# Substitutions in an antibody Fv against a Sphingomonas DUF3597 protein

The target is the DUF3597 domain-containing protein from Sphingomonas: MSNPNSSEDSSFQHDANPRPDAQGQAALLLIESLIHSLIDNGALTKAQAIEAIESASEVKEESASENKESKTVLRRSLALLEQMQISIESKEGRYDTA

The starting Fv, with its heavy chain (HC) and light chain (LC) each numbered sequentially: VH: QVQLQESGPGLVKPSETLSLTCTVSGFSVFLKSGHWVRQAPGKGLEWLGVIDTEENTNYNTPFTSRLTISVDTSKNQFSLKLSSVTAADTAVYYCARSRMTRLDHWGQGTLVTVSS VL: EIVLTQSPDFQSVTPKEKVTITCRASQSVVSFLHWYQQKPDQSPKLLIKHASRLHSGIPSRFSGSGSGTDFTLTINSLEAEDAATYYCQQSRSNPWTFGQGTKLEIK

Predicted starting complex, target first:
């Protein structure tokens, strides 16, 4: 089954209410890239980065009830922070600067 | 203050279903994964399985045919059903939550005895 | 499945001694290795998270080290209340697994 219209193999999401908007996605990618760069050049330890992510997660949980945030948005935010922590923690041996 | 509390019958007959509920406070089961762990008398800890925040489950291999973990977000509870029990299923059953892939809070545990 | 093997299975110790417990994984868990303390008739309590990070409220005489397959829990200057069974646990892959436990008794 070949693709007769190459420009219009549309990918469409089951949920039209995605996670972060464009600004949020760009910010997450930039922050994660920055954290990896700081660890690679020794300006930040892996442990410090993980502690910062855990602190952000705690603040987010504490503030969510006061801000009347959607539970779905809160869940997604916490999952993204955990994914970032796992990515940073899984970083091995390539740079022994910490 | 995060708290988890197991509840359910302490005595179950062989071949029947062991059913336990974990009631949580200080966090939402919608936001953290729930786990079940058991400990036979005098033995070590045995991980049974998890229900994650999207209600996906993962069970330890020996239990895949007998174990069901479920969640009720409206009651802030998650539950365990273990079918076709035998005396080998006698244990203290703990519920726990995970955060950042570690089990940071545990219930007090409840002894379930499988006996005629 | 990742098997965790602890050593020793039990140890009788004198207060103030330094105690070392090891955990060896059958394959790399990177740093997804956690230590728990279980006192008699109590539920387990998280001591060390992610190989080496002390959990909140845990005394500084506890420390953890290692990565990959070889991990160590150290108790510097053992206290009487440290008599307990200690477990390592990996969260790198499902199913999550525990070591068989190390029981510490006071001489």
């Amino acid at each position: 089954m070949s693709n007769p219209n190459s420009s219009e193999d549309s990918s469409f999401q089951h949920d039209a209410n995605p996670r972060p908007d464009a600004q949020g996605q760009a910010a997450l990618l930039l922050i994660e890239s920055l954290i990896h760069s700081l660890i690679d050049n020794g300006a930040l330890t892996k442990a410090q980065a993980i502690e910062a992510i855990e602190s952000a997660s705690e603040v987010k949980e504490e503030s969510a009830s006061e801000n009347k945030e959607s539970k779905t948005v809160l869940r997604r935010s916490l999952a993204l922070l955990e994914q970032m922590q796992i990515s940073i923690e899984s970083k091995e041996g390539r740079y022994d600067t910490a | 203050q995060v708290q988890l509390q197991e509840s359910g019958p302490g005595l179950v007959k062989p071949s029947e279903t062991l059913s336990l509920t974990c009631t949580v406070s200080g966090f939402s089961v919608f936001l953290k994964s729930g786990h079940w762990v058991r400990q036979a008398p005098g033995k070590g800890l045995e991980w049974l399985g998890v229900i994650d925040t999207e209600e996906n489950t993962n069970y330890n291999t020996p239990f895949t045919s007998r174990l069901t973990i479920s969640v009720d977000t409206s009651k802030n509870q998650f539950s365990l059903k273990l079918s076709s029990v035998t005396a080998a299923d006698t244990a203290v059953y703990y519920c726990a939550r995970s955060r950042m892939t570690r089990l940071d809070h545990w219930g007090q545990g409840t002894l379930v005895t499988v006996s005629s | 499945e990742i098997v965790l093997t602890q050593s020793p299975d039990f140890q009788s110790v004198t207060p103030k001694e330094k105690v070392t417990i090891t955990c060896r994984a059958s394959q790399s868990v990177v740093s997804f290795l956690h230590w728990y303390q279980q006192k008699p008739d109590q539920s387990p309590k998280l001591l060390i998270k992610h190989a080496s990070r002390l959990h909140s409220g845990i005394p500084s005489r506890f420390s953890g080290s290692g990565s990959g397959t070889d991990f160590t829990l150290t108790i510097n200057s053992l206290e009487a209340e440290d008599a307990a069974t200690y477990y390592c646990q990996q969260s790198r892959s499902n199913p999550w697994t525990f070591g068989q436990g190390t029981k510490l008794e006071i001489k």

All structures and binding effects described here are computed predictions, not measurements.

## HC S28N

HC S28N, in CDR-H1, is predicted to diminish binding. HC Ser28 only grazes target Lys71, and the asparagine variant cannot be placed reliably on the target. So marginal a contact does not explain the decline. The starting design remains the incumbent, the best design so far.

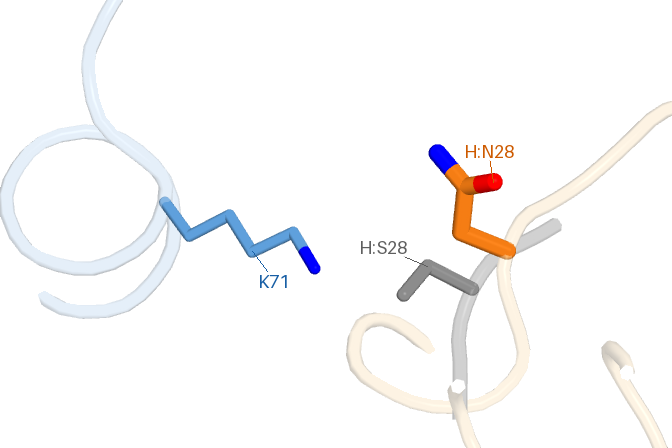
HC S28N beside target Lys71, with the old side chain gray, the new one orange and target residues blue. Throughout, dashed lines are the polar contacts of just the one model drawn; only those that persist from model to model count as bonds in the text.

## LC F32M

In CDR-L1, LC F32M is predicted to be harmless, though no improvement. LC Phe32 rests against target Ile86 and Glu89, while methionine reaches only Glu89. Next door, LC Ser31 loses its hydrogen bond to target Glu89 but gains packing against target Tyr95. These changes may offset each other, and phenylalanine stays.

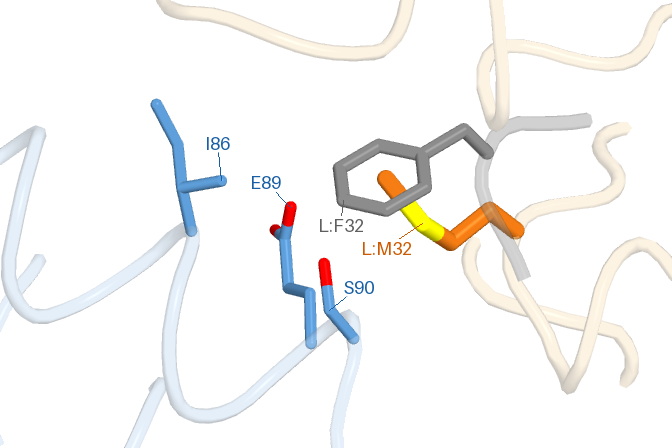
LC F32M with target Ile86, Glu89 and Ser90.

## LC S31I

The LC S31I variant is a far poorer predicted binder. In the incumbent, this CDR-L1 serine touches target Glu89 and hydrogen-bonds to it. The variant has no dependable pose, plausibly because isoleucine puts a larger side chain with no hydroxyl beside a carboxylate.

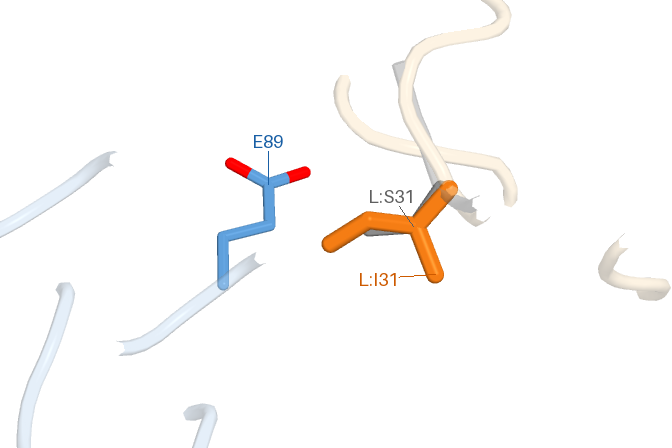
LC S31I overlaid on the incumbent's pose, near target Glu89.

## HC F30V

HC F30V, in CDR-H1, is predicted to be very harmful. HC Phe30 lies across target Lys71, Thr72 and Arg75, a helical patch whose polar side chains also offer hydrocarbon surface. Valine may be too short to reach it, although the variant's own contacts are uncertain.

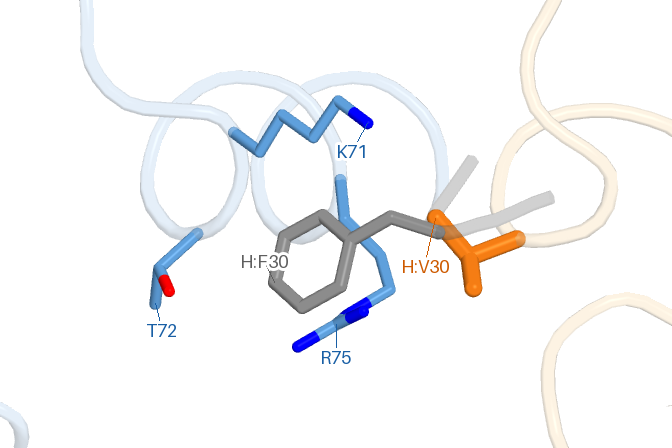
HC F30V facing target Lys71, Thr72 and Arg75.

## LC R53L

LC R53L, in CDR-L2, is predicted to boost binding greatly. Arginine forms salt bridges with target Glu51 and Glu54, whereas leucine settles against target Ala47, Ile50 and Glu51. In addition, LC His50 now touches target Ile50, and the LC Phe32 backbone hydrogen-bonds to target Glu89.

Exposed salt bridges compete with water, so covering this partly hydrophobic helical surface is probably worth more than pairing charges. This variant becomes the incumbent.

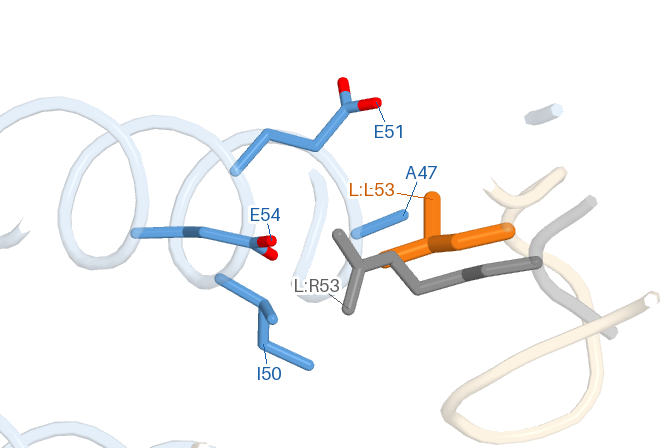
LC R53L among target Ala47, Ile50, Glu51 and Glu54.

## HC F30E

With HC F30E, the Fv is a much poorer predicted binder. Glutamate might seem a natural partner for target Lys71 and Arg75, but no convincing complex emerges. The likely lesson is that the phenylalanine supplies nonpolar packing, which an opposite charge cannot replace.

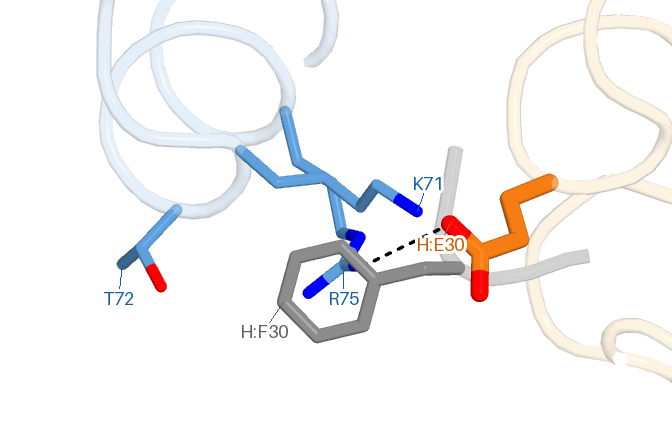
HC F30E with target Lys71, Thr72 and Arg75.

## LC V30G + LC F32Y

Together, LC V30G + LC F32Y are predicted to diminish binding sharply. In the incumbent's CDR-L1, LC Val30 touches target Ser90 and Glu92, and LC Phe32 covers target Ile86, Glu89 and Ser90. Glycine removes a side chain and may loosen the loop, while tyrosine adds a hydroxyl that needs room. The variant's placement is unresolved, and neither substitution can be blamed alone.

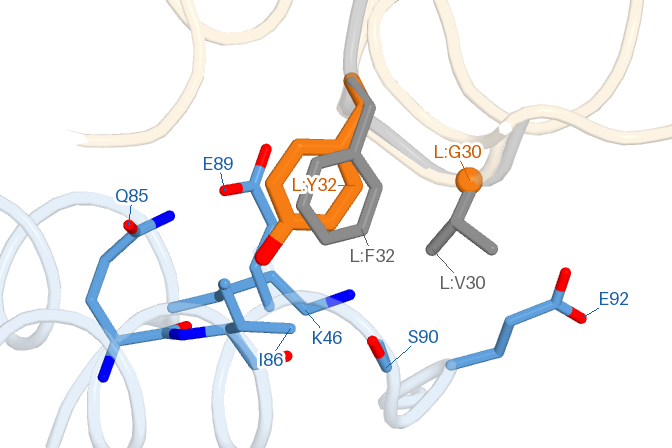
LC V30G + LC F32Y overlaid on the incumbent's pose, with target residues including Ile86, Glu89, Ser90 and Glu92.

## HC F30H + HC R99S

The pair HC F30H + HC R99S is predicted to be highly harmful. HC Arg99, in CDR-H3, forms salt bridges with target Glu54, Glu58 and Glu61 and a hydrogen bond with Ser57. Serine lacks that reach and charge, and histidine makes the ring at HC 30 more polar. Either could matter, and there is no trustworthy pose to inspect.

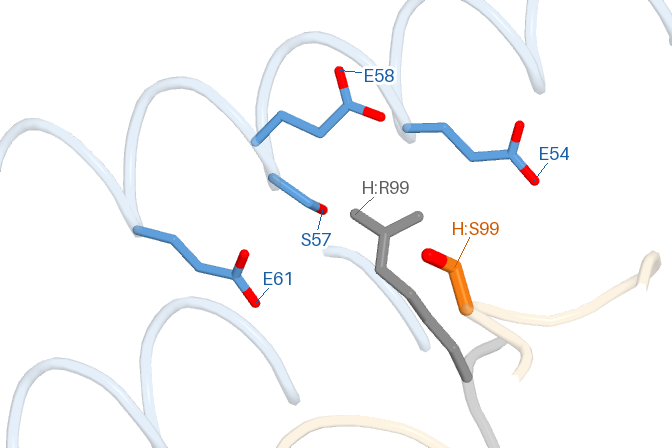
HC R99S with target Glu54, Ser57, Glu58 and Glu61.

## HC M100F

HC M100F, in CDR-H3, is predicted to leave binding about the same. Like methionine, phenylalanine contacts target Ile53, Glu82 and Gln85 and hydrogen-bonds through its backbone to Glu82. The ring also reaches target Glu54 and Ser57. However, HC Arg99 loses its salt bridge to target Glu61, and LC Phe32 its backbone hydrogen bond to target Glu89. Gains and losses appear to cancel, and methionine is retained.

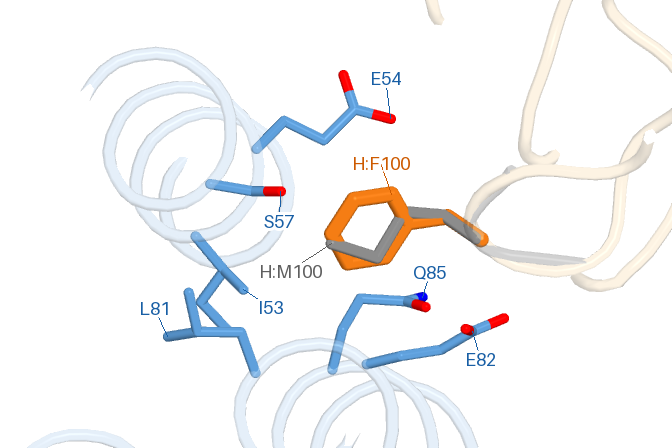
HC M100F amid target Ile53, Glu54, Ser57, Leu81, Glu82 and Gln85.

## HC T53Q

In CDR-H2, HC T53Q yields a far poorer predicted binder. HC Thr53 sits against target Arg75 and hydrogen-bonds to it through the backbone. Glutamine has the same backbone, but its longer side chain may prevent that close approach. This is tentative, since the variant's geometry is uncertain.

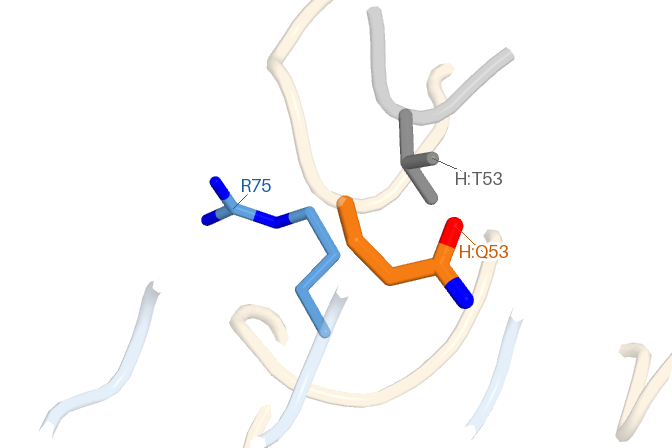
HC T53Q beside target Arg75.

## LC H50N

LC H50N, in CDR-L2, is predicted to be harmful. Histidine spans target Ile50 and Glu89, hydrogen-bonding to the latter. Asparagine preserves both the packing and the bond with Glu89 but no longer reaches Ile50. This suggests that the ring's nonpolar contact matters alongside its polar one.

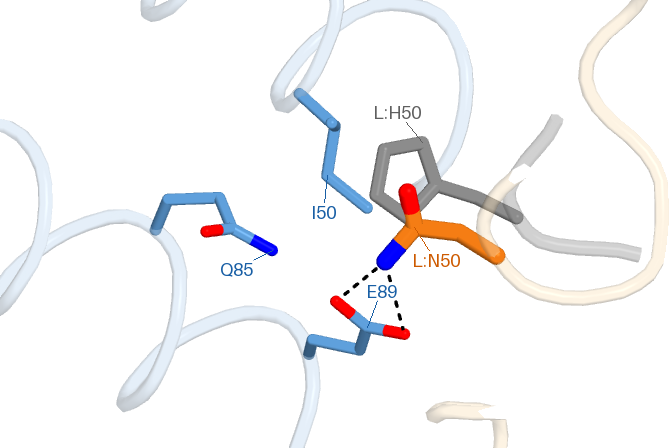
LC H50N with target Ile50, Gln85 and Glu89.

## HC R99K + LC S31T

The variant carrying HC R99K + LC S31T is a better predicted binder. Lysine keeps the salt bridge to target Glu58 but gives up arginine's links to Glu54, Ser57 and Glu61. LC Thr31, like serine, touches target Glu89 and hydrogen-bonds to it.

These contacts do not account for the gain, and neither substitution can claim it alone. Both are carried forward in the new incumbent.

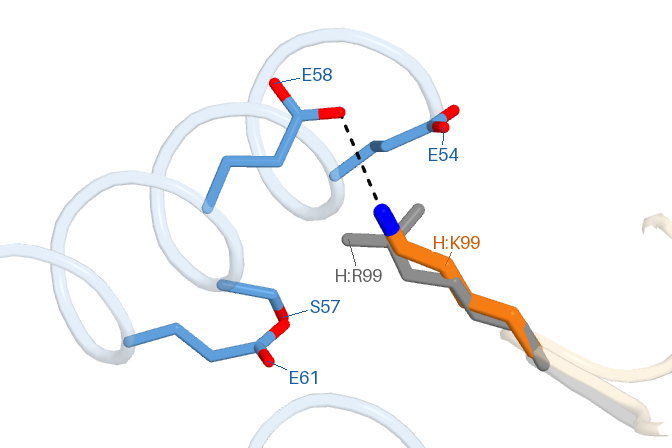
HC R99K near target Glu54, Ser57, Glu58 and Glu61.

## HC K99Y

HC K99Y is predicted to boost binding. In place of lysine's salt bridge to target Glu58, tyrosine lies against target Ser57, Leu78 and Glu82 and hydrogen-bonds to the Leu78 backbone. Neighboring HC Met100 regains its backbone hydrogen bond to target Glu82.

A hydroxyl-tipped ring that spans helical segments seems to suit this site better than a flexible cation, despite the acidic surroundings. The tyrosine variant takes over as incumbent.

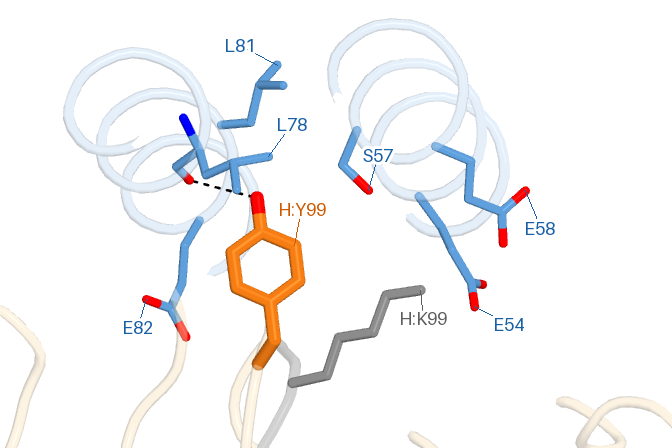
HC K99Y among target Glu54, Ser57, Glu58, Leu78, Leu81 and Glu82.

## HC F30I + LC S28R

Combining HC F30I + LC S28R is predicted to be harmless, with no clear gain. Isoleucine keeps contact with target Lys71 but loses Thr72 and Arg75, and the HC Thr53 backbone no longer bonds to target Arg75. In CDR-L1, arginine replaces serine's hydrogen bond to target Glu92, a loop residue, with a salt bridge.

That bridge may compensate, or isoleucine may supply just enough nonpolar bulk where valine does not. The incumbent is unchanged.

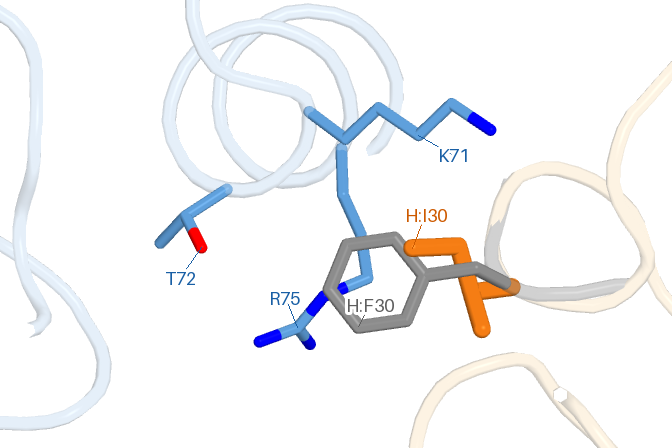
HC F30I against target Lys71, Thr72 and Arg75.

## HC L31Y

HC L31Y, in CDR-H1, gives a comparable predicted binder. Leucine nestles against target Leu74, Arg75 and Leu78. Tyrosine keeps these partners and adds target Lys71, while HC Phe30 loses touch with target Thr72. The larger residue seems merely to redistribute the packing, and leucine stays.

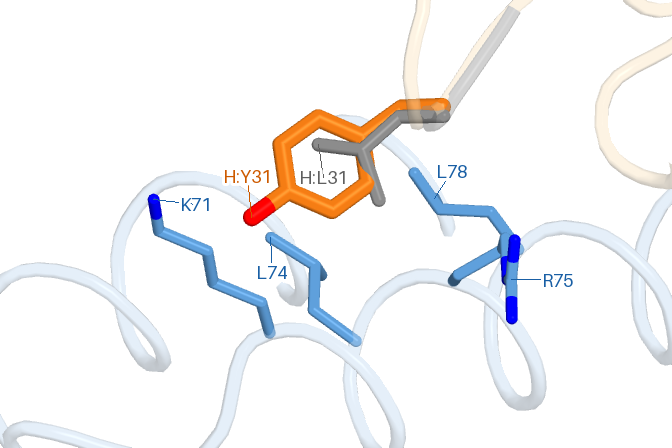
HC L31Y with target Lys71, Leu74, Arg75 and Leu78.

## HC M100T + LC S52I

HC M100T + LC S52I is predicted to diminish binding severely. HC Met100 reaches target Ile53, Glu54 and Gln85, whereas LC Ser52, in CDR-L2, only brushes target Ala47. Short, branched threonine may leave a gap, or isoleucine may crowd the edge of the interface. The modelled complex is unreliable, and the effects cannot be separated.

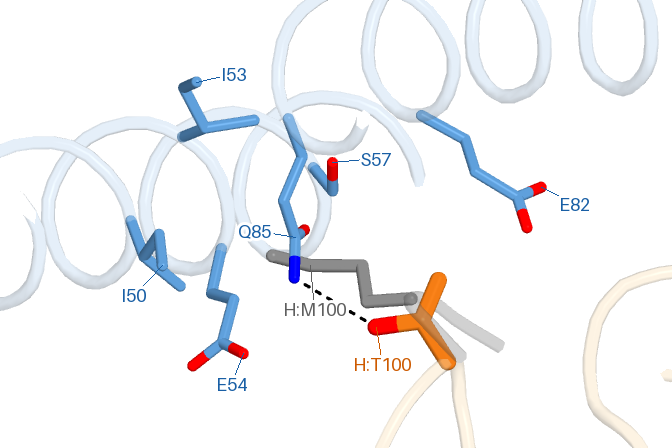
HC M100T amid target Ile50, Ile53, Glu54, Ser57, Glu82 and Gln85.

## HC T53Y + HC Y99I

With HC T53Y + HC Y99I, the Fv is a much poorer predicted binder. A bulky ring at HC 53 could disturb the fit against target Arg75, and isoleucine at HC 99 lacks a hydroxyl to bond with the backbone of target Leu78. No well-defined pose results, and either substitution or both may be responsible.

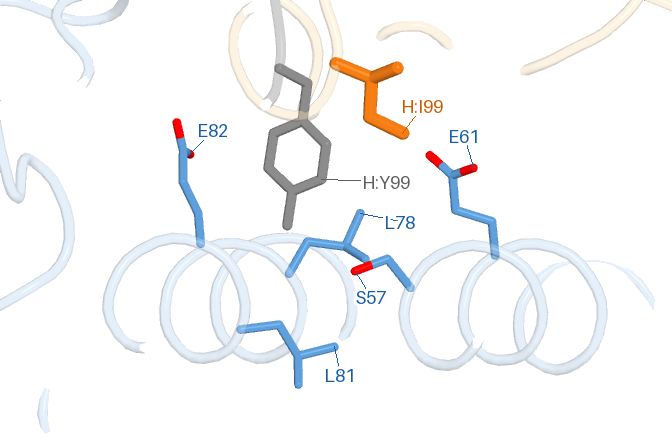
HC Y99I near target Ser57, Glu61, Leu78, Leu81 and Glu82.

## LC R53L + LC S31T + HC R99Y

The best design overall carries LC R53L + LC S31T + HC R99Y relative to the start. It is a far better predicted binder, and its interface is modelled with confidence.

Its sequence: VH: QVQLQESGPGLVKPSETLSLTCTVSGFSVFLKSGHWVRQAPGKGLEWLGVIDTEENTNYNTPFTSRLTISVDTSKNQFSLKLSSVTAADTAVYYCARSYMTRLDHWGQGTLVTVSS VL: EIVLTQSPDFQSVTPKEKVTITCRASQSVVTFLHWYQQKPDQSPKLLIKHASLLHSGIPSRFSGSGSGTDFTLTINSLEAEDAATYYCQQSRSNPWTFGQGTKLEIK

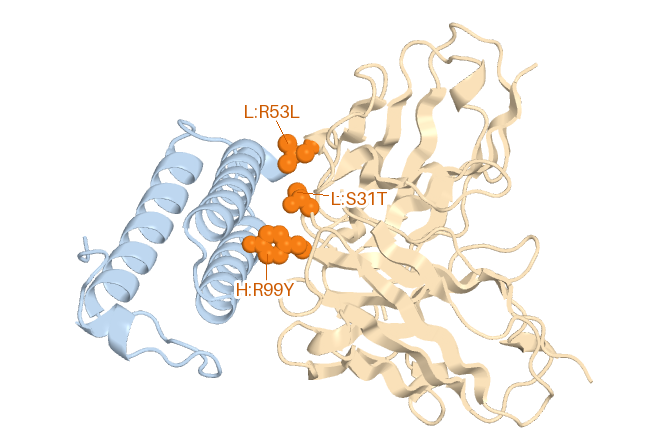
The whole complex, with the target pale blue, the Fv pale orange and the side chains from LC R53L + LC S31T + HC R99Y as orange spheres.

## What this target wants from a binder

Although the site is rich in glutamate, the predictions favor packing over positive charge at LC 53 and HC 99. Leucine at LC 53 covers target Ala47 and Ile50, and tyrosine at HC 99 both packs against target Leu78 and bonds to its backbone. Salt bridges persist from HC Lys32 to target Glu61 and from HC Arg102 and LC Lys49 to target Glu54, though no variant tests them.

Along target Lys71 to Leu78, the predictions favor sizeable, largely nonpolar residues: phenylalanine at HC 30 and leucine or tyrosine at HC 31, with compact threonine at HC 53. HC 100 accepts methionine or phenylalanine against target Ile53. Around target Glu89, the preferred set is a small hydroxyl-bearing residue at LC 31, phenylalanine or methionine at LC 32, and histidine at LC 50.

The predictions argue against valine or glutamate at HC 30, glutamine at HC 53, isoleucine at LC 31, and asparagine at HC 28 or LC 50. Extra bulk at HC 31 or HC 100 brings no predicted benefit, so each new contact is worth weighing against those lost elsewhere.